Interface variants of a nanobody against a stress-response A/B barrel protein

The starting design is a 118-residue nanobody, modelled with its three CDR loops and part of its framework against a largely helical face of a stress-response A/B barrel domain-containing protein from Cyanophyceae. Structures and outcomes are computed rather than measured, so every verdict on binding is a prediction from a modelled interface.

Target sequence: MANSVHHIVLFELAAATGTAETQTIIEDGLTLLGAIPGVLKVDLGLKARSDRDVHIKDYQLALYVQLESNAALDTYGPHPNHQEFLKRHKSKWTKVQVVDFFGQ

Starting design: EVQLVESGGGLVQPGGSLTLSCAASGFTFRLAIMAWYRQAPGKKRELVAGIGRLGTPLYMDSVKGRFTISRDNAKNSVYLQMNSLRAEDTAVYYCAAINLRGVPKAYWGQGTLVTVSS

A model of the two together, with the target as the first chain:
């Protein structure tokens, strides 16, 4: 029995990225990524808060993907839907940070 | 329980048109992202079109300009208008509900067959 994997991505967006473009990134991400085999849940949204010293500060969007296993993460990356998301939007971020951890 | 019921498939000649419908129940439809996928014999299931909560459509390049996705939140339904059909559009078409509130994974209908043939 393999543990689920929680995949978190923080995006710093290029300064020129406007509100409408940001909403398109969100809608496209949810549509494209949400039906990839092995994905149990996806959410993508704006930073909610960063007012504490321990908060990560320098991002605008966070992607959360719950995958059924570590093997599912291996198939997630090359999946055509994920590649389409990158094709449409990769040029809009200047920094990407990733956290992957096992679920219980 | 979540149910997605596709209809509208059939046999059509190249250049023809069909409208697919998907009736949804068992979840808050207006909060779901809806999509149409298709699977041709011997091929992997592939995304055709999606539609966001606010009605923003997304089309894969193979169907852009020929297909139109729409949703009717009052009827809990999503539609795919398919025009200028080609033989390569022959597939079983599946309705999908994605990112359901309180439901952790995508849900699929049973599919409706579209055959484009002389």
């Amino acid at each position: 029995m393999a543990n689920s994997v929680h995949h978190i991505v923080l995006f710093e967006l290029a300064a020129a990225t406007g509100t409408a473009e940001t909403q398109t990134i969100i809608e496209d991400g949810l549509t494209l990524l949400g039906a990839i085999p092995g994905v149990l849940k996806v959410d993508l949204g704006l930073k909610a808060r960063s007012d504490r010293d321990v908060h990560i500060k320098d991002y605008q969007l966070a992607l959360y993907v719950q995958l059924e296993s570590n093997a599912a993460l291996d198939t997630y990356g090359p999946h055509p839907n994920h590649q389409e998301f990158l094709k449409r939007h990769k040029s809009k971020w200047t920094k990407v940070q990733v956290v992957d951890f096992f679920g219980q | 329980e979540v149910q997605l019921v596709e209809s509208g498939g059939g046999l059509v000649q190249p250049g023809g048109s069909l409208t697919l419908s998907c009736a949804a129940s068992g979840f808050t439809f207006r909060l779901a992202i809806m999509a149409w996928y298709r699977q041709a014999p011997g091929k992997k299931r592939e995304l055709v079109a999606g539609i966001g909560r606010l009605g923003t459509p997304l089309y894969m390049d193979s169907v852009k300009g020929r297909f139109t996705i729409s949703r009717d939140n009052a009827k809990n339904s999503v539609y795919l208008q398919m025009n200028s059909l080609r033989a390569e559009d022959t597939a079983v078409y599946y309705c999908a509900a994605i990112n359901l509130r309180g439901v952790p994974k995508a849900y699929w209908g049973q599919g409706t067959l579209v055959t484009v043939s002389s």

In CDR1, I33 rests on target L30 and T31. In CDR2, L58 lies against target D28, T31, L32 and R88, and the backbone of Y59 hydrogen-bonds to that arginine. From the framework, Y37 contacts target A35 and hydrogen-bonds to N81, M60 meets target E84, and D61 forms a salt bridge with target K87. CDR3 places I98 on target G34 and A35, N99 on target V42, K105 on target L40 and A106 on target A35. Every swap is in the binder, and each candidate is built from and compared with the baseline, the best design so far.

1. The candidate with G50L, T56V and N99D ranks worse. Binder positions 50 and 56, which only grazed target T31 and E27, now sit elsewhere, with L50 on target T75 and P78 and V56 on target A71. Position 99 loses its hold on target V42. A leucine may not fit where the glycine sat, although any of the swaps could contribute to the changed pose.

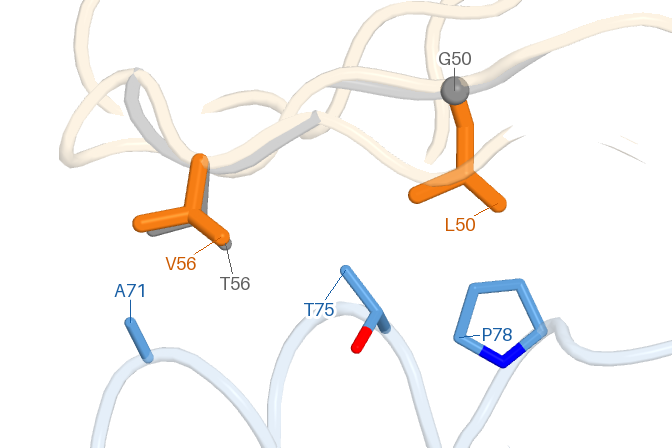
G50L and T56V near target A71, T75 and P78, with the old binder laid onto the new pose (old side chains gray, new ones orange, target residues blue). In every panel, a dashed line is a polar contact in that particular model; some don't hold up in repeat predictions, and the text doesn't count them.

2. Pairing G50T with N99V is expected to hurt greatly. The model no longer places the binder reliably. Threonine adds a branched side chain close to target T31, and valine removes a polar amide beside target V42, so either could be responsible.

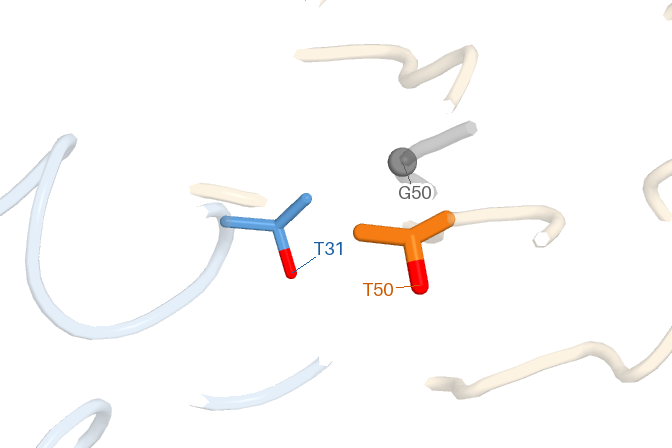
G50T beside target T31.

3. With L58G and K105F, the design ranks far worse. No dependable pose remains. Glycine strips away the leucine that spanned target D28, T31, L32 and R88, a plausible cost, though it cannot be separated from that of a new ring near target L40.

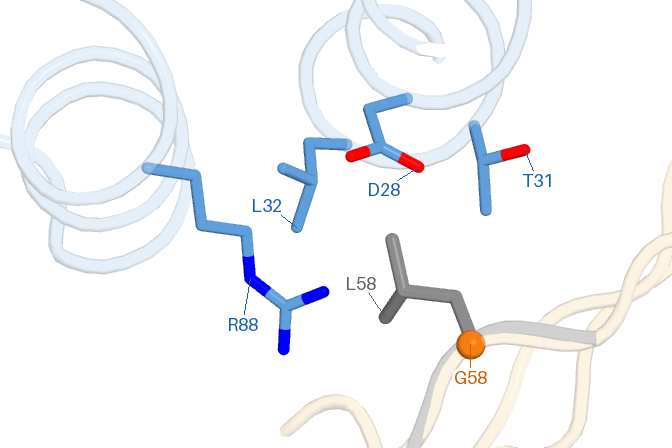
L58G with target D28, T31, L32 and R88, laid onto the earlier pose.

4. R53T, L58Q and K105N together rank far worse. Binder R53 only brushed target E27 and L30, whereas L58 and K105 lay against target L32 and L40, respectively. Polar amides probably suit these leucines poorly, but the new placement is too uncertain to confirm this.

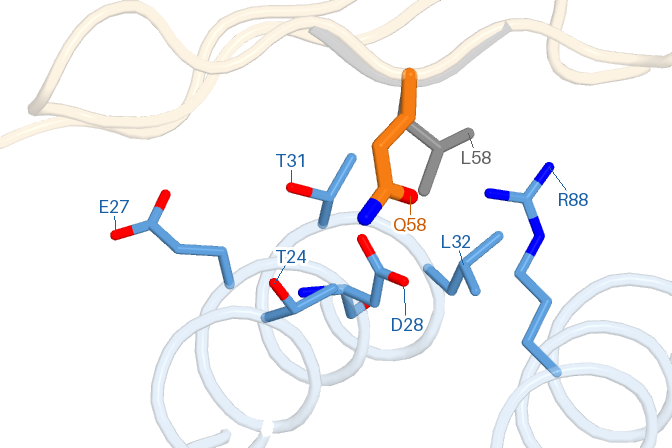
L58Q among target T24, E27, D28, T31, L32 and R88, laid onto the earlier pose.

5. The swaps P104Y and K105Y are expected to hurt severely. Binder P104 lightly touched target L40 and K41, and K105 rested on L40. Adjacent tyrosines may crowd this stretch or reshape CDR3, which could explain why the binder finds no settled position.

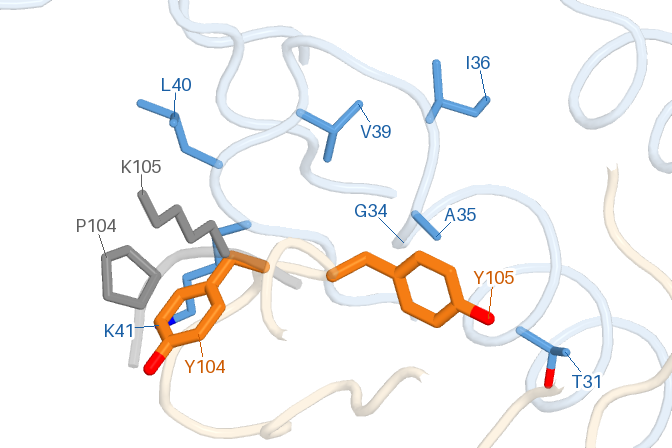
P104Y and K105Y near target G34, A35, V39, L40 and K41, laid onto the earlier pose.

6. A candidate combining G50Y, R53Y and K105F ranks far worse. Rings replace the glancing contacts with target E27, L30 and T31, as well as the lysine on target L40. The added bulk may be too much, though there is no trustworthy pose to inspect.

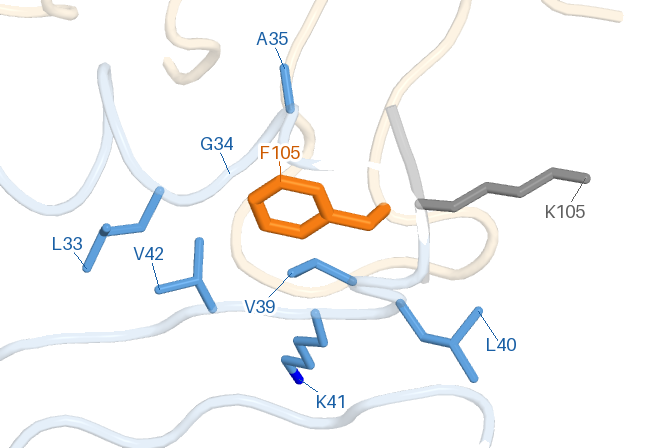
K105F near target L33, G34, A35 and V39 to V42, laid onto the earlier pose.

7. Introducing T56Y, P104I and K105H leaves the design ranking far worse. The swaps put a large ring near target E27 and alter both residues facing target L40. The resulting complex is poorly defined, and the old contacts do not single out a cause.

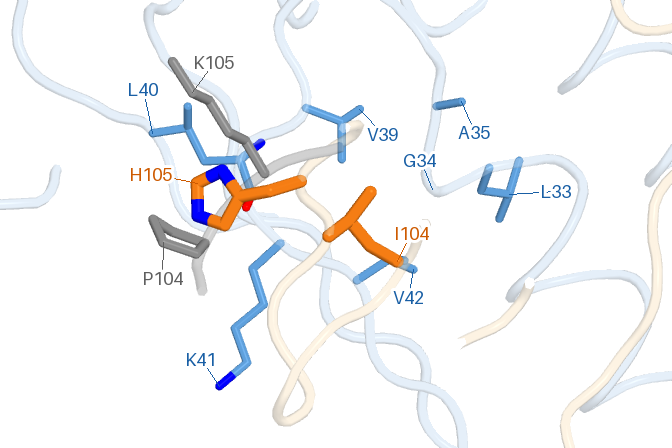
P104I and K105H near target L33, G34, A35 and V39 to V42, laid onto the earlier pose.

8. L54R, T56S and P104V are expected to help, and this candidate becomes the baseline. Binder V104 lies against target G34, L40 and K41 and makes a backbone-to-backbone hydrogen bond with L40; unlike proline, valine has a backbone NH to offer. Binder S56 settles onto target E27, and R54 skims target Q23 and E27 where leucine had no stable contact, perhaps drawn by the glutamate's charge. Binder V103 also reaches target L40, while Y37 slips off target A35 and K105 no longer holds a contact. No swap can be credited alone.

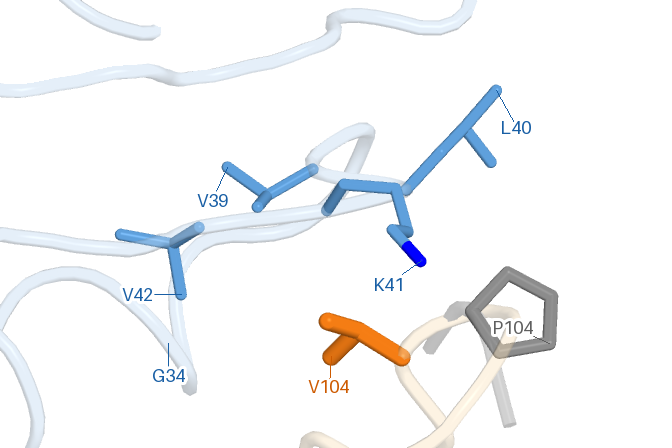
P104V with target G34, V39, L40, K41 and V42.

9. Adding G52D and I98W makes the design rank far worse. Its placement becomes unreliable. Binder G52 lay close to target E27 and T31, so an aspartate may meet charge repulsion, and tryptophan may fit poorly where I98 covered target G34 and A35.

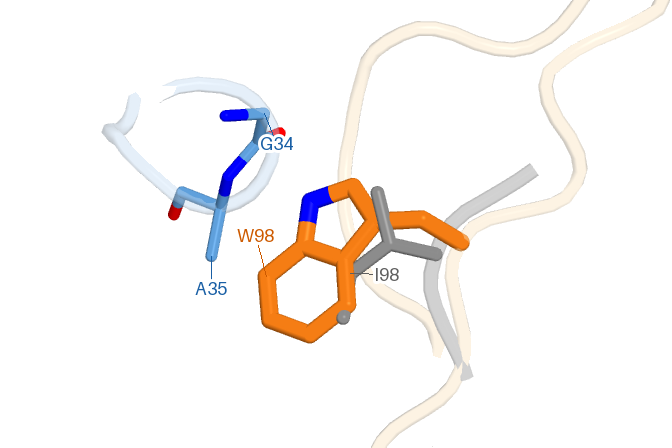
I98W over target G34 and A35, laid onto the earlier pose.

10. R54L and S56T, both reversions, are combined with K105G and are expected to hurt greatly. No convincing pose emerges. Binder K105 had no lasting contact to lose, while R54 and S56 both faced target E27. Losing the positive charge there may matter, as may a looser CDR3 with glycine next to V104.

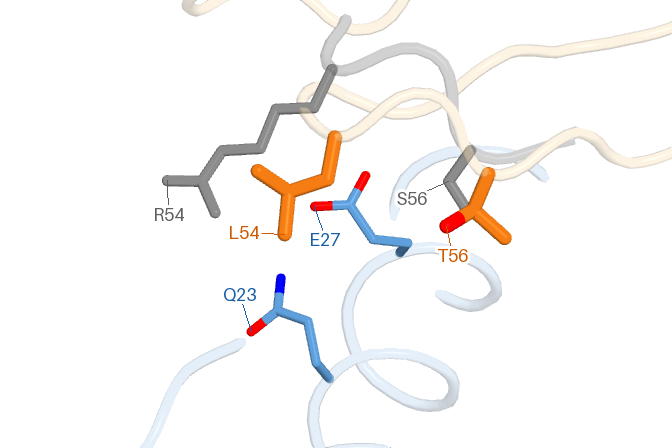
R54L and S56T beside target Q23 and E27.

11. The candidate carrying R53Y, L58H and I98V ranks far worse. Binder R53 had only a marginal contact with target L30. Histidine puts a polar ring where leucine met target D28, L32 and R88, and valine shortens the side chain over target G34 and A35. Poorer packing is a reasonable guess, as the pose is unresolved.

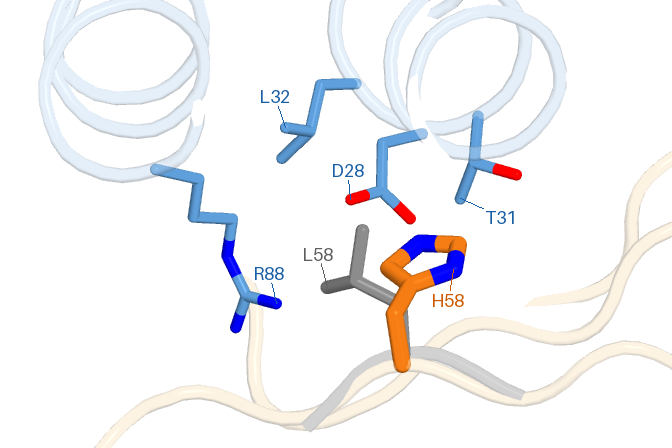
L58H with target D28, T31, L32 and R88, laid onto the earlier pose.

12. Together, I33L, R54Y and L100R are expected to hurt badly. In the baseline, binder I33 and L100 both lean on target L30. Reshaping one and charging the other may spoil this nonpolar patch, while tyrosine removes the charge near target E27. The model cannot position the variant with confidence.

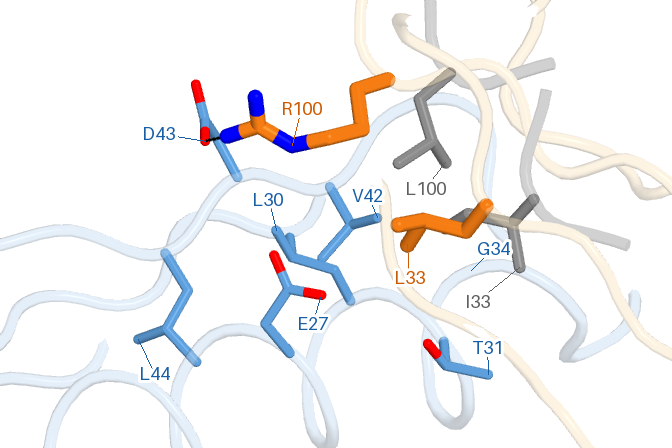
L100R and I33L near target E27, L30, T31, G34 and V42 to L44.

13. With S56T, V104P and K105G, the candidate ranks better and becomes the baseline. The backbone hydrogen bond with target L40 passes from binder position 104 to G105, while P104 still rests on that leucine. Binder T56 hydrogen-bonds to target E27, Y37 regains target A35, and N99 contacts target V42 and bonds to its backbone. Binder L100 and V103 release target L30 and L40, respectively. Candidate 10 also had T56 and G105, so their success appears to depend on R54, P104 or both. Rigid proline beside flexible glycine may present the backbone well to the target strand.

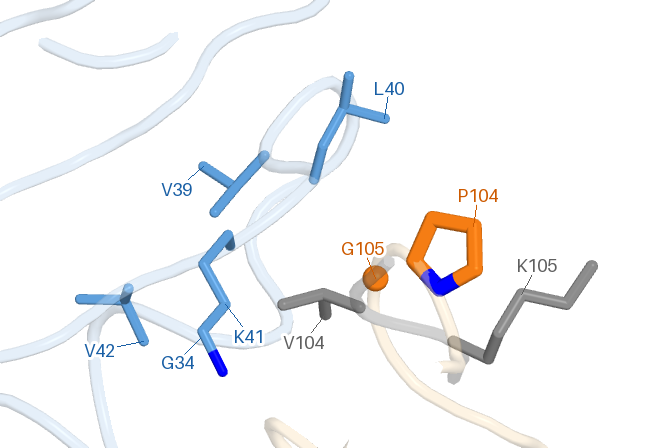
V104P and K105G with target G34, V39, L40, K41 and V42.

14. G50S, N99E and G105L yield a candidate that ranks far worse. It has no well-defined pose. Leucine may disfavor the backbone shape that bonded to target L40, glutamate cannot donate a hydrogen bond to target V42 as asparagine can, and serine takes up room near target T31.

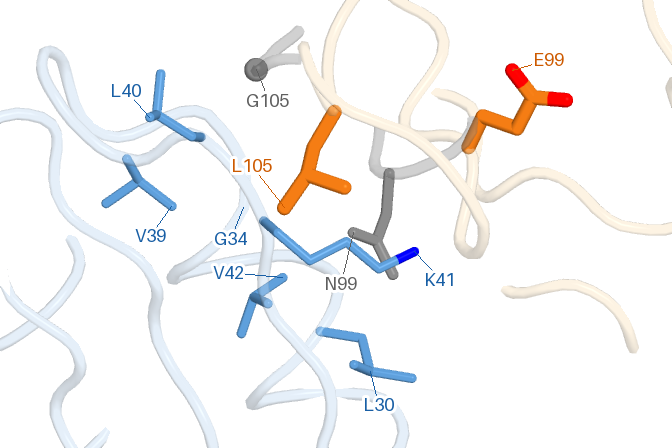
N99E and G105L near target L30, G34 and V39 to V42, laid onto the earlier pose.

15. The pair I98Y and N99G is expected to help, and both swaps enter the baseline. Binder Y98 keeps the contacts with target G34 and A35 and extends to T31, hydrogen-bonding to its backbone. Binder G99 gives up the contacts with target K41 and V42, and T56 trades its hydrogen bond to target E27 for packing. The tyrosine's reach may outweigh these losses, or glycine may let the loop accommodate it.

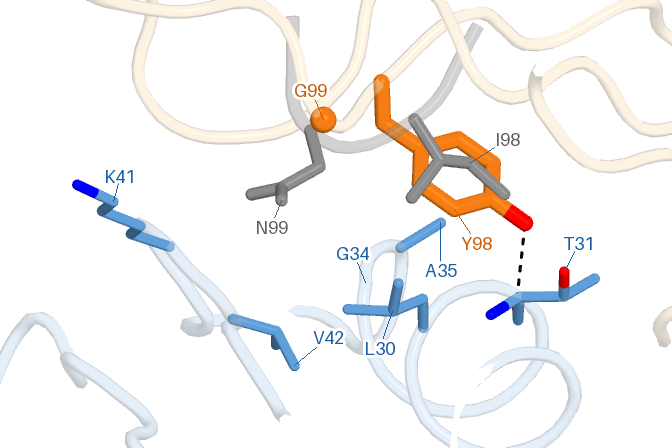
I98Y and N99G with target L30, T31, G34, A35, K41 and V42.

16. Combining R30S, R54L and G99V ranks far worse. The binder is no longer placed reliably, which the contacts hardly explain: R30 and G99 had no persistent partners, and R54 only grazed target Q23 and E27. Lost positive charge or a constrained CDR3 could be responsible.

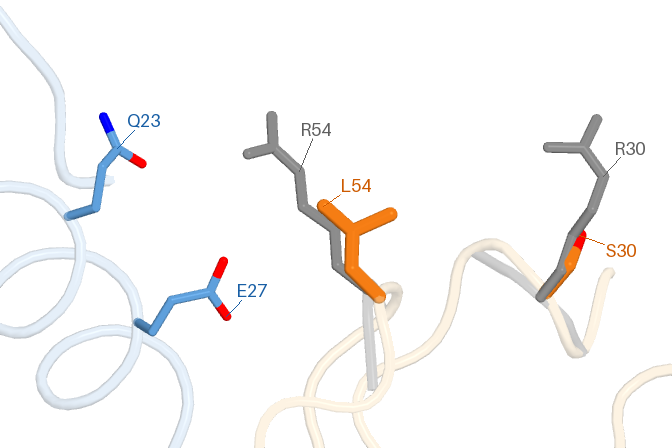
R54L and R30S, shown with target Q23 and E27.

Candidate 15 is the best overall, ranking far better than the start with a confidently predicted interface. Its net swaps are L54R, I98Y, N99G and K105G.

Final design: EVQLVESGGGLVQPGGSLTLSCAASGFTFRLAIMAWYRQAPGKKRELVAGIGRRGTPLYMDSVKGRFTISRDNAKNSVYLQMNSLRAEDTAVYYCAAYGLRGVPGAYWGQGTLVTVSS

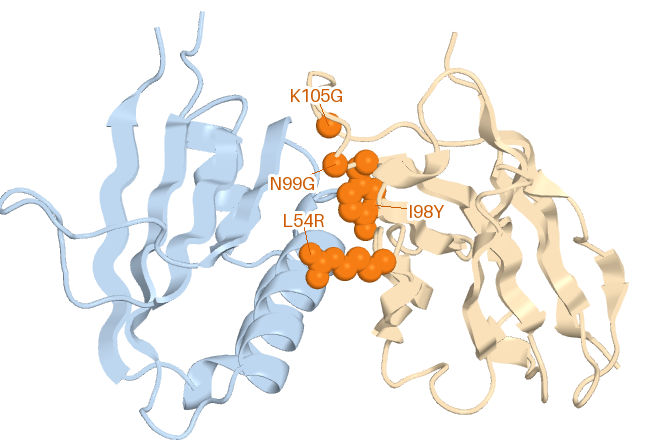
The final complex, with the target pale blue, the binder pale orange and side chains that differ from the start as orange spheres.

The predictions favor a binder that covers target E27 to A35 with well-fitted, largely nonpolar surfaces: isoleucine at 33, leucine at 58, alanine at 106 and tyrosine at 98, which also bonds to the backbone of target T31. Target L40 is best met by binder P104 and G105, which supply packing and a backbone hydrogen bond. Near target E27, the favored designs have a small hydroxyl side chain at 56 and arginine at 54, despite its slight contact. They also retain binder Y37, Y59, M60 and D61 against target N81, R88, E84 and K87, respectively, although D61 lies near the like charge of E84.

The predictions disfavor candidates that enlarge binder G50 or G52, replace R53, R54 or L58, put valine or an acid at 99, or put a ring, leucine or asparagine at 105. These swaps all came in combination with others, so each warning is an inference, firmest where it recurs, as at positions 50, 58, 99 and 105.